# Editing an antibody against a bacterial rhodanese domain protein

A glutamine in a loop of the target, a bacterial rhodanese domain protein, sits where both chains of an antibody Fv converge. Its side-chain amide can both donate and accept hydrogen bonds. The site also includes neighbouring loops and a helix rich in charged residues.

Target sequence: MDHSPGFLKIVNEAQPRVKEITIEQARERLAKNPKAVLIDVREDSEWQKGHAAEAMHLGKGILERDIEKAIPDQNTELIMYCGGGFRSIMSADNAQKMGYKNVYSLAGGYKAMLQGQWPMKT

Starting Fv: VH: EVQLVQSGAEVKKPGESLKISCKGSGYIFARFYIGWVRQMPGKGLEWMGIIYPGASVIRYSPSFQGQVTISADKSITTAYLQWSSLKASDTAMYYCARPMPAGGLALEYWGQGTLVTVSS VL: DIVMTQTPLSSPVTLGQPASISCRSSQSLLQSDGNYYLSWLQQRPGQPPRLLIYKASTRASGVPDRFSGSGAGTDFTLKISRVEAEDVGVYYCMQTKQFPKTFGGGTKVEIK

This is the structural model for those sequences.
Amino acid sequence: MDHSPGFLKIVNEAQPRVKEITIEQARERLAKNPKAVLIDVREDSEWQKGHAAEAMHLGKGILERDIEKAIPDQNTELIMYCGGGFRSIMSADNAQKMGYKNVYSLAGGYKAMLQGQWPMKT
Amino acid sequence: EVQLVQSGAEVKKPGESLKISCKGSGYIFARFYIGWVRQMPGKGLEWMGIIYPGASVIRYSPSFQGQVTISADKSITTAYLQWSSLKASDTAMYYCARPMPAGGLALEYWGQGTLVTVSS
Amino acid sequence: DIVMTQTPLSSPVTLGQPASISCRSSQSLLQSDGNYYLSWLQQRPGQPPRLLIYKASTRASGVPDRFSGSGAGTDFTLKISRVEAEDVGVYYCMQTKQFPKTFGGGTKVEIK
Repeated sequence: MDHSPGFLKIVNEAQPRVKEITIEQARERLAKNPKAVLIDVREDSEWQKGHAAEAMHLGKGILERDIEKAIPDQNTELIMYCGGGFRSIMSADNAQKMGYKNVYSLAGGYKAMLQGQWPMKT
Repeated sequence: EVQLVQSGAEVKKPGESLKISCKGSGYIFARFYIGWVRQMPGKGLEWMGIIYPGASVIRYSPSFQGQVTISADKSITTAYLQWSSLKASDTAMYYCARPMPAGGLALEYWGQGTLVTVSS
Repeated sequence: DIVMTQTPLSSPVTLGQPASISCRSSQSLLQSDGNYYLSWLQQRPGQPPRLLIYKASTRASGVPDRFSGSGAGTDFTLKISRVEAEDVGVYYCMQTKQFPKTFGGGTKVEIK
């Protein structure tokens, strides 16, 4: 899927500040830390068609408004995913600006999770 | 220390039900897959299916879909393999195994096996 | 399903000599993360299987360095540089790239 130039510009500007991890790194972090939170930042319609098991849904459009209520401890380890790993870079960057210290963006997003045999729910 | 301890050997008759267990310890049970592997006498290894206990997500090999039930009880860190009606062809050694989350899902830890004998 | 084919079926070997086991998959085991999801298991007589190699070439913890894995795509090899008496058993390759997971048919290594 091709992304627009303006979108790619802001993703590329955010990317150096964001820690990206692979499917296996995410799986390992979640397995070792029961307090880590997997966050699906996709739209409601994407979530309804299928999502990672044990994910919390916090859509990118409301993330900044709602994240402090949903996850008040800013030391919580957060792993954010979207469809392809681009929207979650923006979401992770903003969460870091808000004071969350342990934030990761999942490279390749939901598409990579499907190929990587992540447990799924609908 | 990670351990998978399976229930003891079983001798059953065709048509009987059976539920064997695999108790995991030394790790966060809910966050790791547990798989089941069959080995018929003198034969190789066959992947039966897998469960992610944290969300009860289960996948079966097509060969075993509808033949067995895989389940887990997180409160006692135990996975189960269950038959509603055993056949003589179910005679085999059954292993549980835990995949590596970051090792290509390779089966790193294995239970000691449960021998199931089904005879008329 | 990915079919895994092992050769040889039996490998009688003189103590201290090398052994080599081949595994071929019906399709590439390369995952989107750049790794091959191919592992090797050892099953000694009367024992459960034991992981030797994962991701085609990485030795599992506690596995002697006389065991090595290599290969790419659809063709993989397990080598034992100097076979010891304790290496007697059946060796299986396994793919974990996709469901259902599948095993090779096994290769029996024995001392002649």

That glutamine is Q117. Target residues carry no prefix, while H: and L: mark the antibody's heavy and light chains, each numbered sequentially. All structures and binding effects here are computed, not measured. Each round tests an edit on the template, the best design so far.

## Round 1: H:P101G

Which better describes the H:P101G variant: a stronger binder than the template, or a weaker one?

Prediction: A weaker one. In CDR-H3, H:P101 rests against R27 and E28 of the target helix, and its backbone hydrogen-bonds to R27. The glycine variant cannot be placed reliably on the target. Removing the ring probably costs contact surface and loosens the loop.

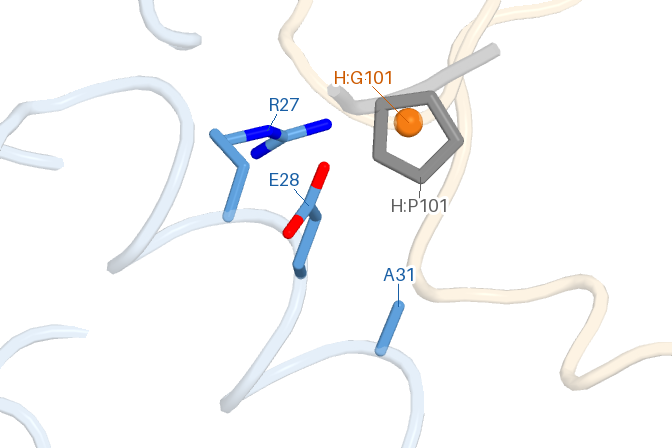
H:P101G beside target R27, E28 and A31, with the old side chain in gray, the new in orange and target residues in blue. Dashes in these pictures mark polar contacts in a single prediction; some don't hold up in repeat predictions, and the text doesn't count them.

## Round 2: H:Y52I

Is H:Y52I a gain-of-affinity edit?

Prediction: No, it reduces computed affinity. H:Y52, in CDR-H2, hydrogen-bonds to E54 and lies against both E54 and P119. With isoleucine, no dependable binding arrangement emerges. Isoleucine is hydrophobic but lacks the flat ring and hydroxyl that seem to suit this partly polar patch.

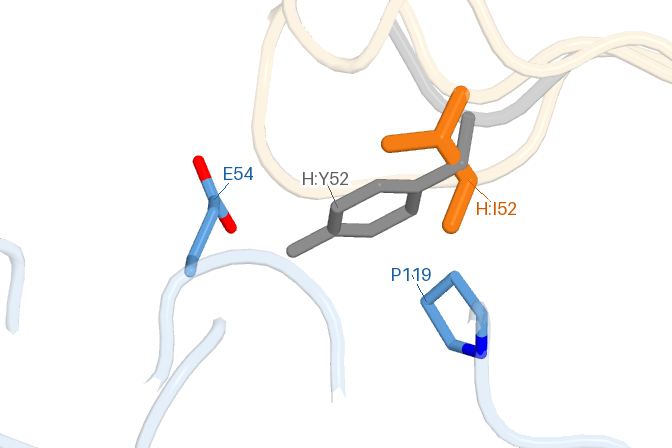
H:Y52I laid onto the earlier design's pose, with target E54 and P119.

## Round 3: H:R31Q

Does H:R31Q bring about stronger binding than the template's?

Prediction: No, modelled binding weakens. H:R31, in CDR-H1, forms a salt bridge with E54, hydrogen-bonds to the L30 backbone and touches A31. The variant's position on the target is uncertain. Glutamine can still donate hydrogen bonds, so the loss may reflect its shorter reach and lack of charge.

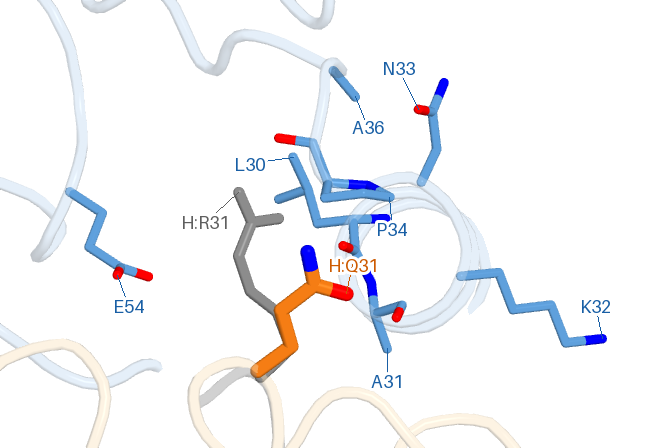
H:R31Q laid onto the earlier design's pose, with target L30 through P34, A36 and E54.

## Round 4: H:R31L

Should H:R31L go forward in affinity maturation?

Prediction: No; it is expected to undermine binding. Again no convincing complex forms. Leucine could in principle cover A31, but its side chain can reproduce neither the hydrogen bond to L30 nor the pairing with E54. Nonpolar bulk alone appears insufficient here.

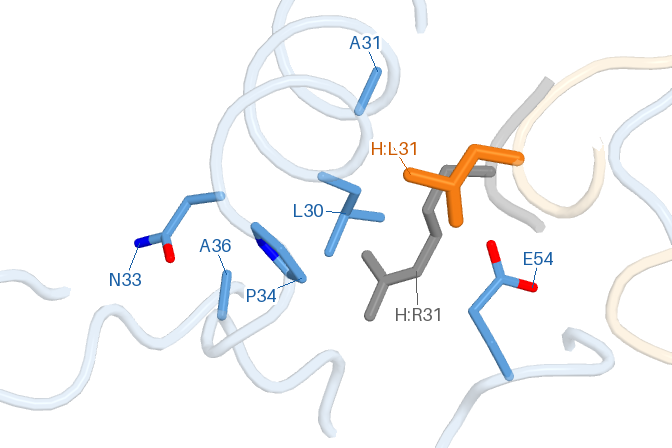
H:R31L near target L30, A31, N33, P34, A36 and E54.

## Round 5: L:T96N

Does L:T96N damage binding to the target?

Prediction: It doesn't; predicted binding improves. Threonine and asparagine at this CDR-L3 position both hydrogen-bond to Q117 through their backbone.

The differences lie elsewhere. The backbones of H:R31 and H:A55 gain hydrogen bonds to R27 and K121, respectively. Those of H:P101 and H:G104 lose theirs to R27 and E24, and H:A102 leaves E28. The Fv may settle differently, though these exchanges do not clearly explain the gain. L:T96N joins the template.

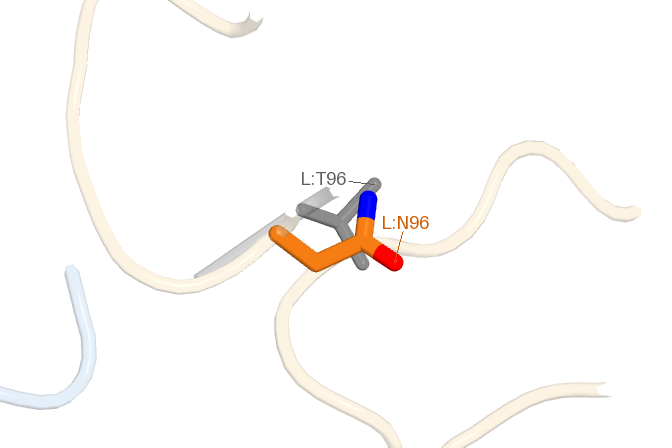
L:T96N, with no target residue close enough to be drawn.

## Round 6: H:P101E

Is the H:P101E variant a stronger binder than the template, or a weaker one?

Prediction: A weaker one. Proline in this template leans on R27, whereas glutamate lies against E28, bringing like charges together. Hydrogen bonds from H:A55 to K121 and from L:Y37 to E24 also disappear. Repulsion from the acidic part of the helix is a likely cause.

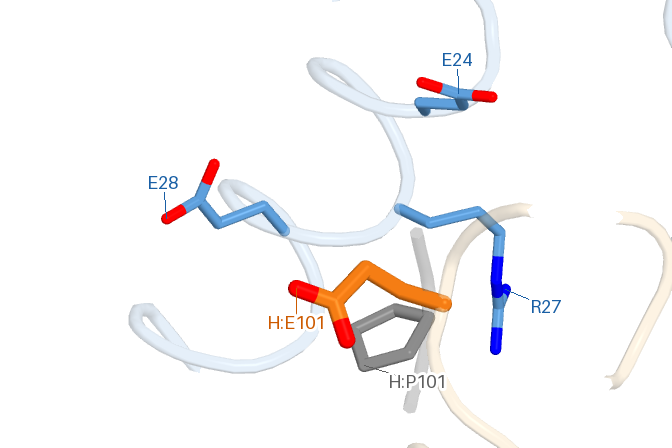
H:P101E beside target E24, R27 and E28.

## Round 7: H:R31S

Is H:R31S an affinity-raising edit?

Prediction: No, computed affinity falls sharply. Here H:R31 hydrogen-bonds to the backbones of L30 and P34, touches A31 and bonds to R27 through its own backbone. The serine variant finds no reliable placement. Serine is probably much too short to span those target groups, and like glutamine and leucine it lacks arginine's broad, charged hydrogen-bonding tip.

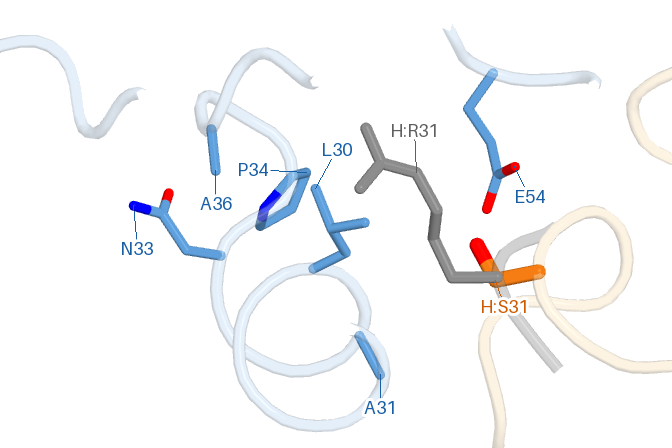
H:R31S with target L30, A31, N33, P34, A36 and E54.

## Round 8: H:P101Y

Does H:P101Y produce stronger binding than the template's?

Prediction: No; modelled binding roughly matches it. Tyrosine keeps proline's contact with R27 and extends over E28 and A31. H:Y52 also gains packing and a hydrogen bond with R27, while L:Y37 loses its bond to E24. These changes may offset each other. An uncharged ring seems acceptable where glycine and glutamate are not, but the template keeps proline.

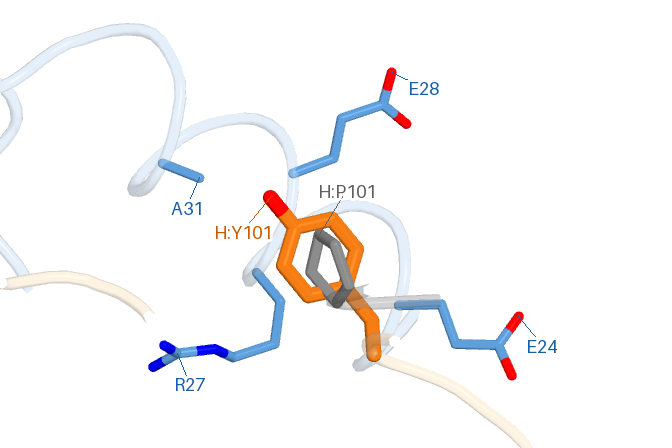
H:P101Y beside target E24, R27, E28 and A31.

## Round 9: H:I28D

Should H:I28D be included in affinity maturation?

Prediction: Optional; predicted binding seems unaffected. H:I28, in CDR-H1, sits against K32 and P34. Aspartate makes no lasting target contact, despite the positive charge on K32, and the H:A55 bond to K121 is lost. The isoleucine's packing apparently contributes little. The template is unchanged.

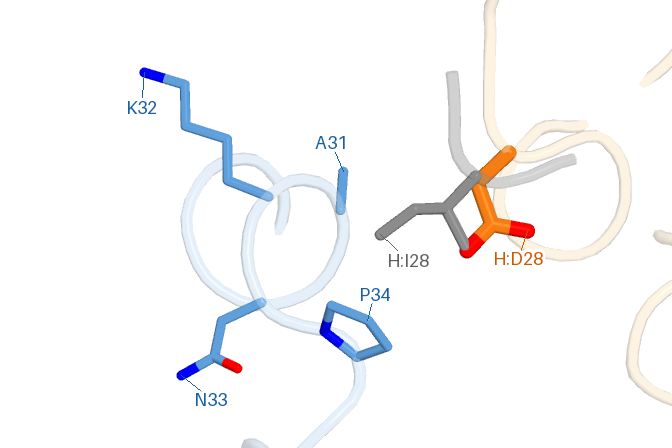
H:I28D near target A31, K32, N33 and P34.

## Round 10: H:Y33M

Does H:Y33M harm binding to the target?

Prediction: It doesn't; computed binding is stable. In CDR-H1, H:Y33 touches P119 and hydrogen-bonds to the Q117 backbone. Methionine preserves only the P119 contact.

Elsewhere, H:R31 meets P34, H:Y52 meets A53, and a backbone hydrogen bond to R27 passes from H:R31 to H:P101. The H:A55 bond to K121 and the L:F99 contact with Q117 are lost. Covering P119 may be enough, or the new contacts may compensate. Tyrosine stays.

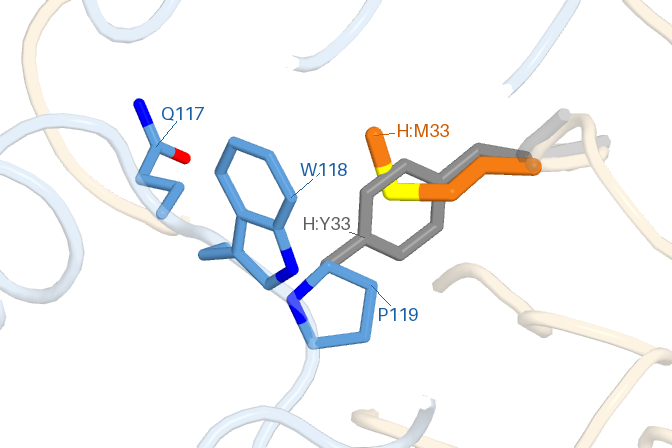
H:Y33M with target Q117, W118 and P119.

## Round 11: L:K101R

Which describes the L:K101R variant: a stronger binder than the template, or a weaker one?

Prediction: A far weaker one. L:K101, in CDR-L3, hydrogen-bonds to Q117, and the arginine variant yields no trustworthy complex. Both residues are positive, so shape is the likelier issue. Arginine's larger, flat tip may not fit among the antibody residues gathered around Q117.

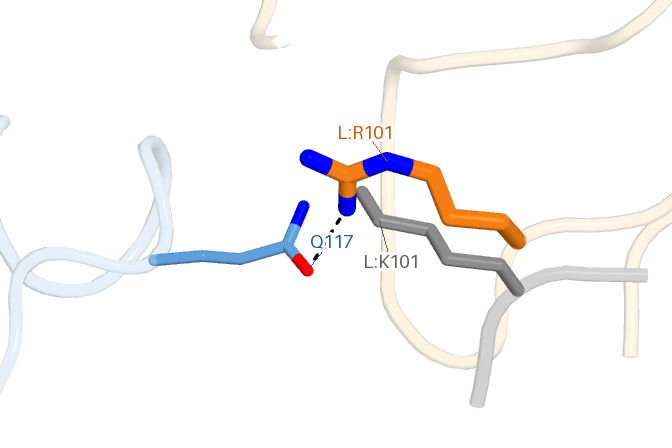
L:K101R beside target Q117.

## Round 12: L:K97F

Is L:K97F a gain-of-affinity edit?

Prediction: No, expected affinity is essentially unchanged. L:K97, also in CDR-L3, bonds to Q117 through its backbone, whereas phenylalanine only grazes that residue. Because the original bond does not use the lysine side chain, this position may be freer to vary, and the bond itself appears dispensable. The template retains lysine.

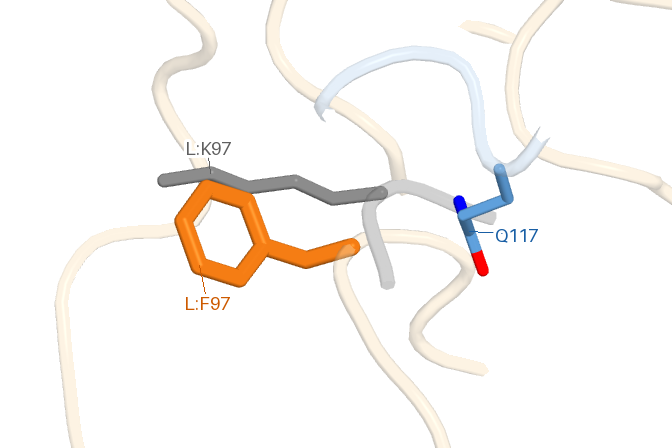
L:K97F near target Q117.

## Round 13: H:A30S

Does H:A30S strengthen binding relative to the template?

Prediction: No; modelled binding is about equal. Alanine and serine at this CDR-H1 position both make only marginal contact with E54, so the added hydroxyl finds no steady target partner. H:L105 loses its packing against Q117 without evident cost. Alanine stays.

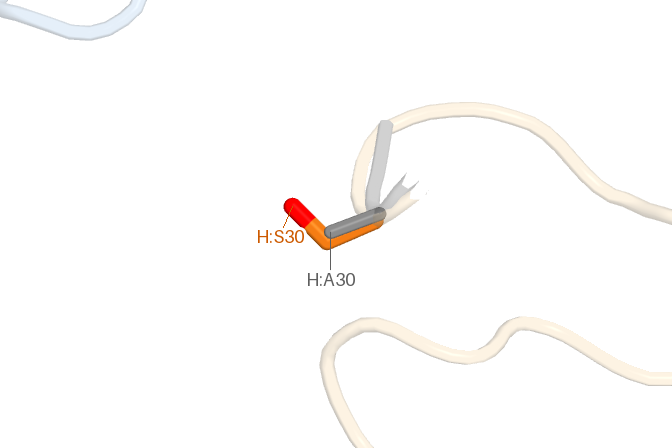
H:A30S, with no target residue near enough to appear.

## Round 14: H:F32I

Should H:F32I go forward in affinity maturation?

Prediction: Yes; it is expected to boost binding greatly. Both phenylalanine and isoleucine at this CDR-H1 position rest on A31. The contacts change next door, where H:R31 gains packing against L30 and P34 and a hydrogen bond to the N33 backbone. It gives up its A31 contact and its backbone bond to R27.

The smaller, branched isoleucine may let the arginine settle more closely where the target helix turns into a loop. Helix ends of this kind often expose backbone carbonyls, which suit arginine well. H:F32I joins L:T96N in the template.

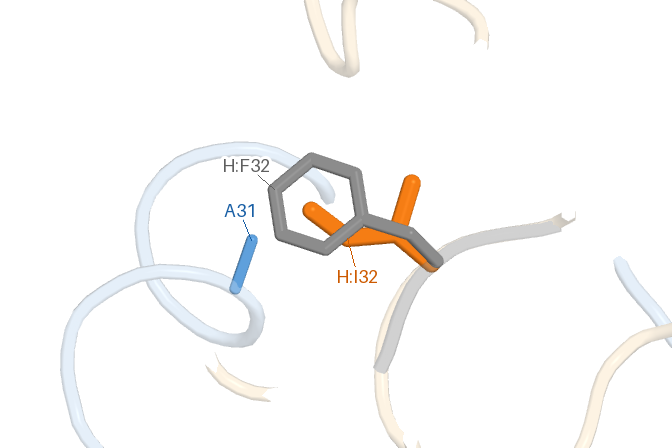
H:F32I beside target A31.

## Round 15: H:Y52D

Does H:Y52D damage binding to the target?

Prediction: It does; predicted binding suffers badly. The template's tyrosine still hydrogen-bonds to E54 and covers E54 and P119, while the variant has no well-defined bound position. Like isoleucine, aspartate removes the ring and hydroxyl. It would also put a negative charge near E54, which may add to the penalty.

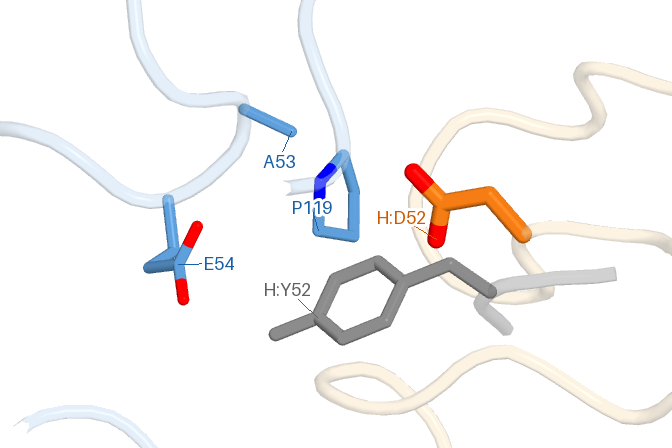
H:Y52D with target A53, E54 and P119.

## Round 16: H:G104L

Is the H:G104L variant better described as a stronger binder than the template, or a weaker one?

Prediction: A weaker one. In the current template, the backbone of H:G104 in CDR-H3 again hydrogen-bonds to E24, but leucine scarcely reaches that residue. H:P101 and H:L105 both lose their hold on R27, although H:Y52 gains contact with A53. Glycine probably permits a loop shape or close approach that leucine disrupts.

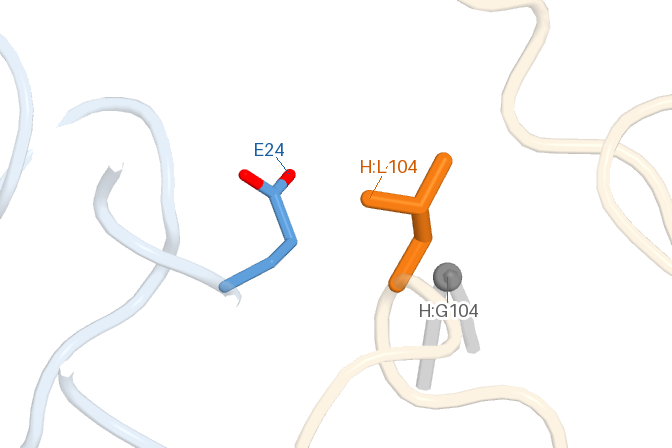
H:G104L near target E24.

## Round 17: L:S32T

Does L:S32T count as a gain-of-affinity edit?

Prediction: No, computed affinity stays about the same. In CDR-L1, L:S32 hydrogen-bonds to Q115. Threonine keeps that bond and adds packing against Q115, plausibly through its extra methyl group. The added contact brings no clear benefit, and serine remains.

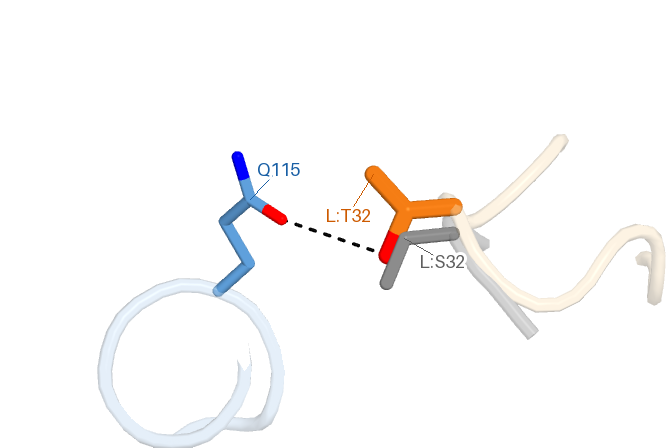
L:S32T beside target Q115.

## The design with L:T96N and H:F32I

The best design of the series carries L:T96N and H:F32I. It is predicted to bind far better than the starting Fv, with moderate confidence in the modelled interface.

Final Fv: VH: EVQLVQSGAEVKKPGESLKISCKGSGYIFARIYIGWVRQMPGKGLEWMGIIYPGASVIRYSPSFQGQVTISADKSITTAYLQWSSLKASDTAMYYCARPMPAGGLALEYWGQGTLVTVSS VL: DIVMTQTPLSSPVTLGQPASISCRSSQSLLQSDGNYYLSWLQQRPGQPPRLLIYKASTRASGVPDRFSGSGAGTDFTLKISRVEAEDVGVYYCMQNKQFPKTFGGGTKVEIK

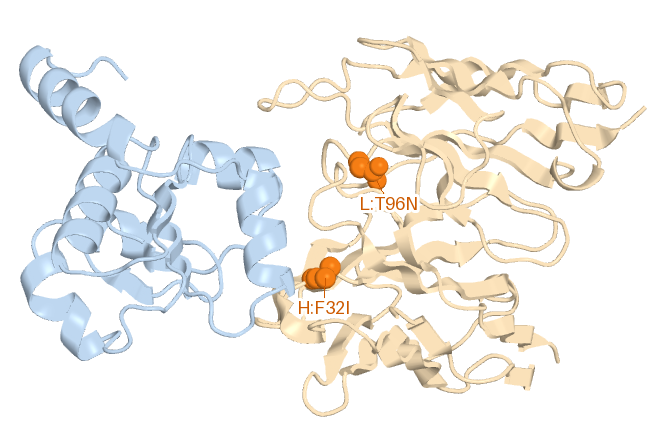
The whole final complex, with the target in pale blue, the antibody in pale orange and the side chains from L:T96N and H:F32I as orange spheres.

## What this target wants from a binder

At the end of the target helix, the predictions favor arginine at H:31, which in the final model hydrogen-bonds to the backbones of L30, N33, P34 and A36. Beside it, they prefer isoleucine to phenylalanine at H:32, against A31. For E54 and P119 they favor tyrosine at H:52, combining a packing surface with a hydrogen-bond donor.

Around Q117, the favored residues are lysine at L:101 and asparagine at L:96, though the asparagine's advantage has no clear contact explanation. Along E24, R27 and E28, they are an uncharged ring at H:101, either proline or tyrosine, and glycine at H:104.

H:28, H:30, H:33, L:32 and L:97 each tolerate the replacement tested, without predicted gain. The predictions argue against acidic side chains facing E28 or E54, shorter uncharged residues at H:31, loss of the tyrosine at H:52, glycine at H:101, bulk at H:104, and even the charge-preserving arginine at L:101.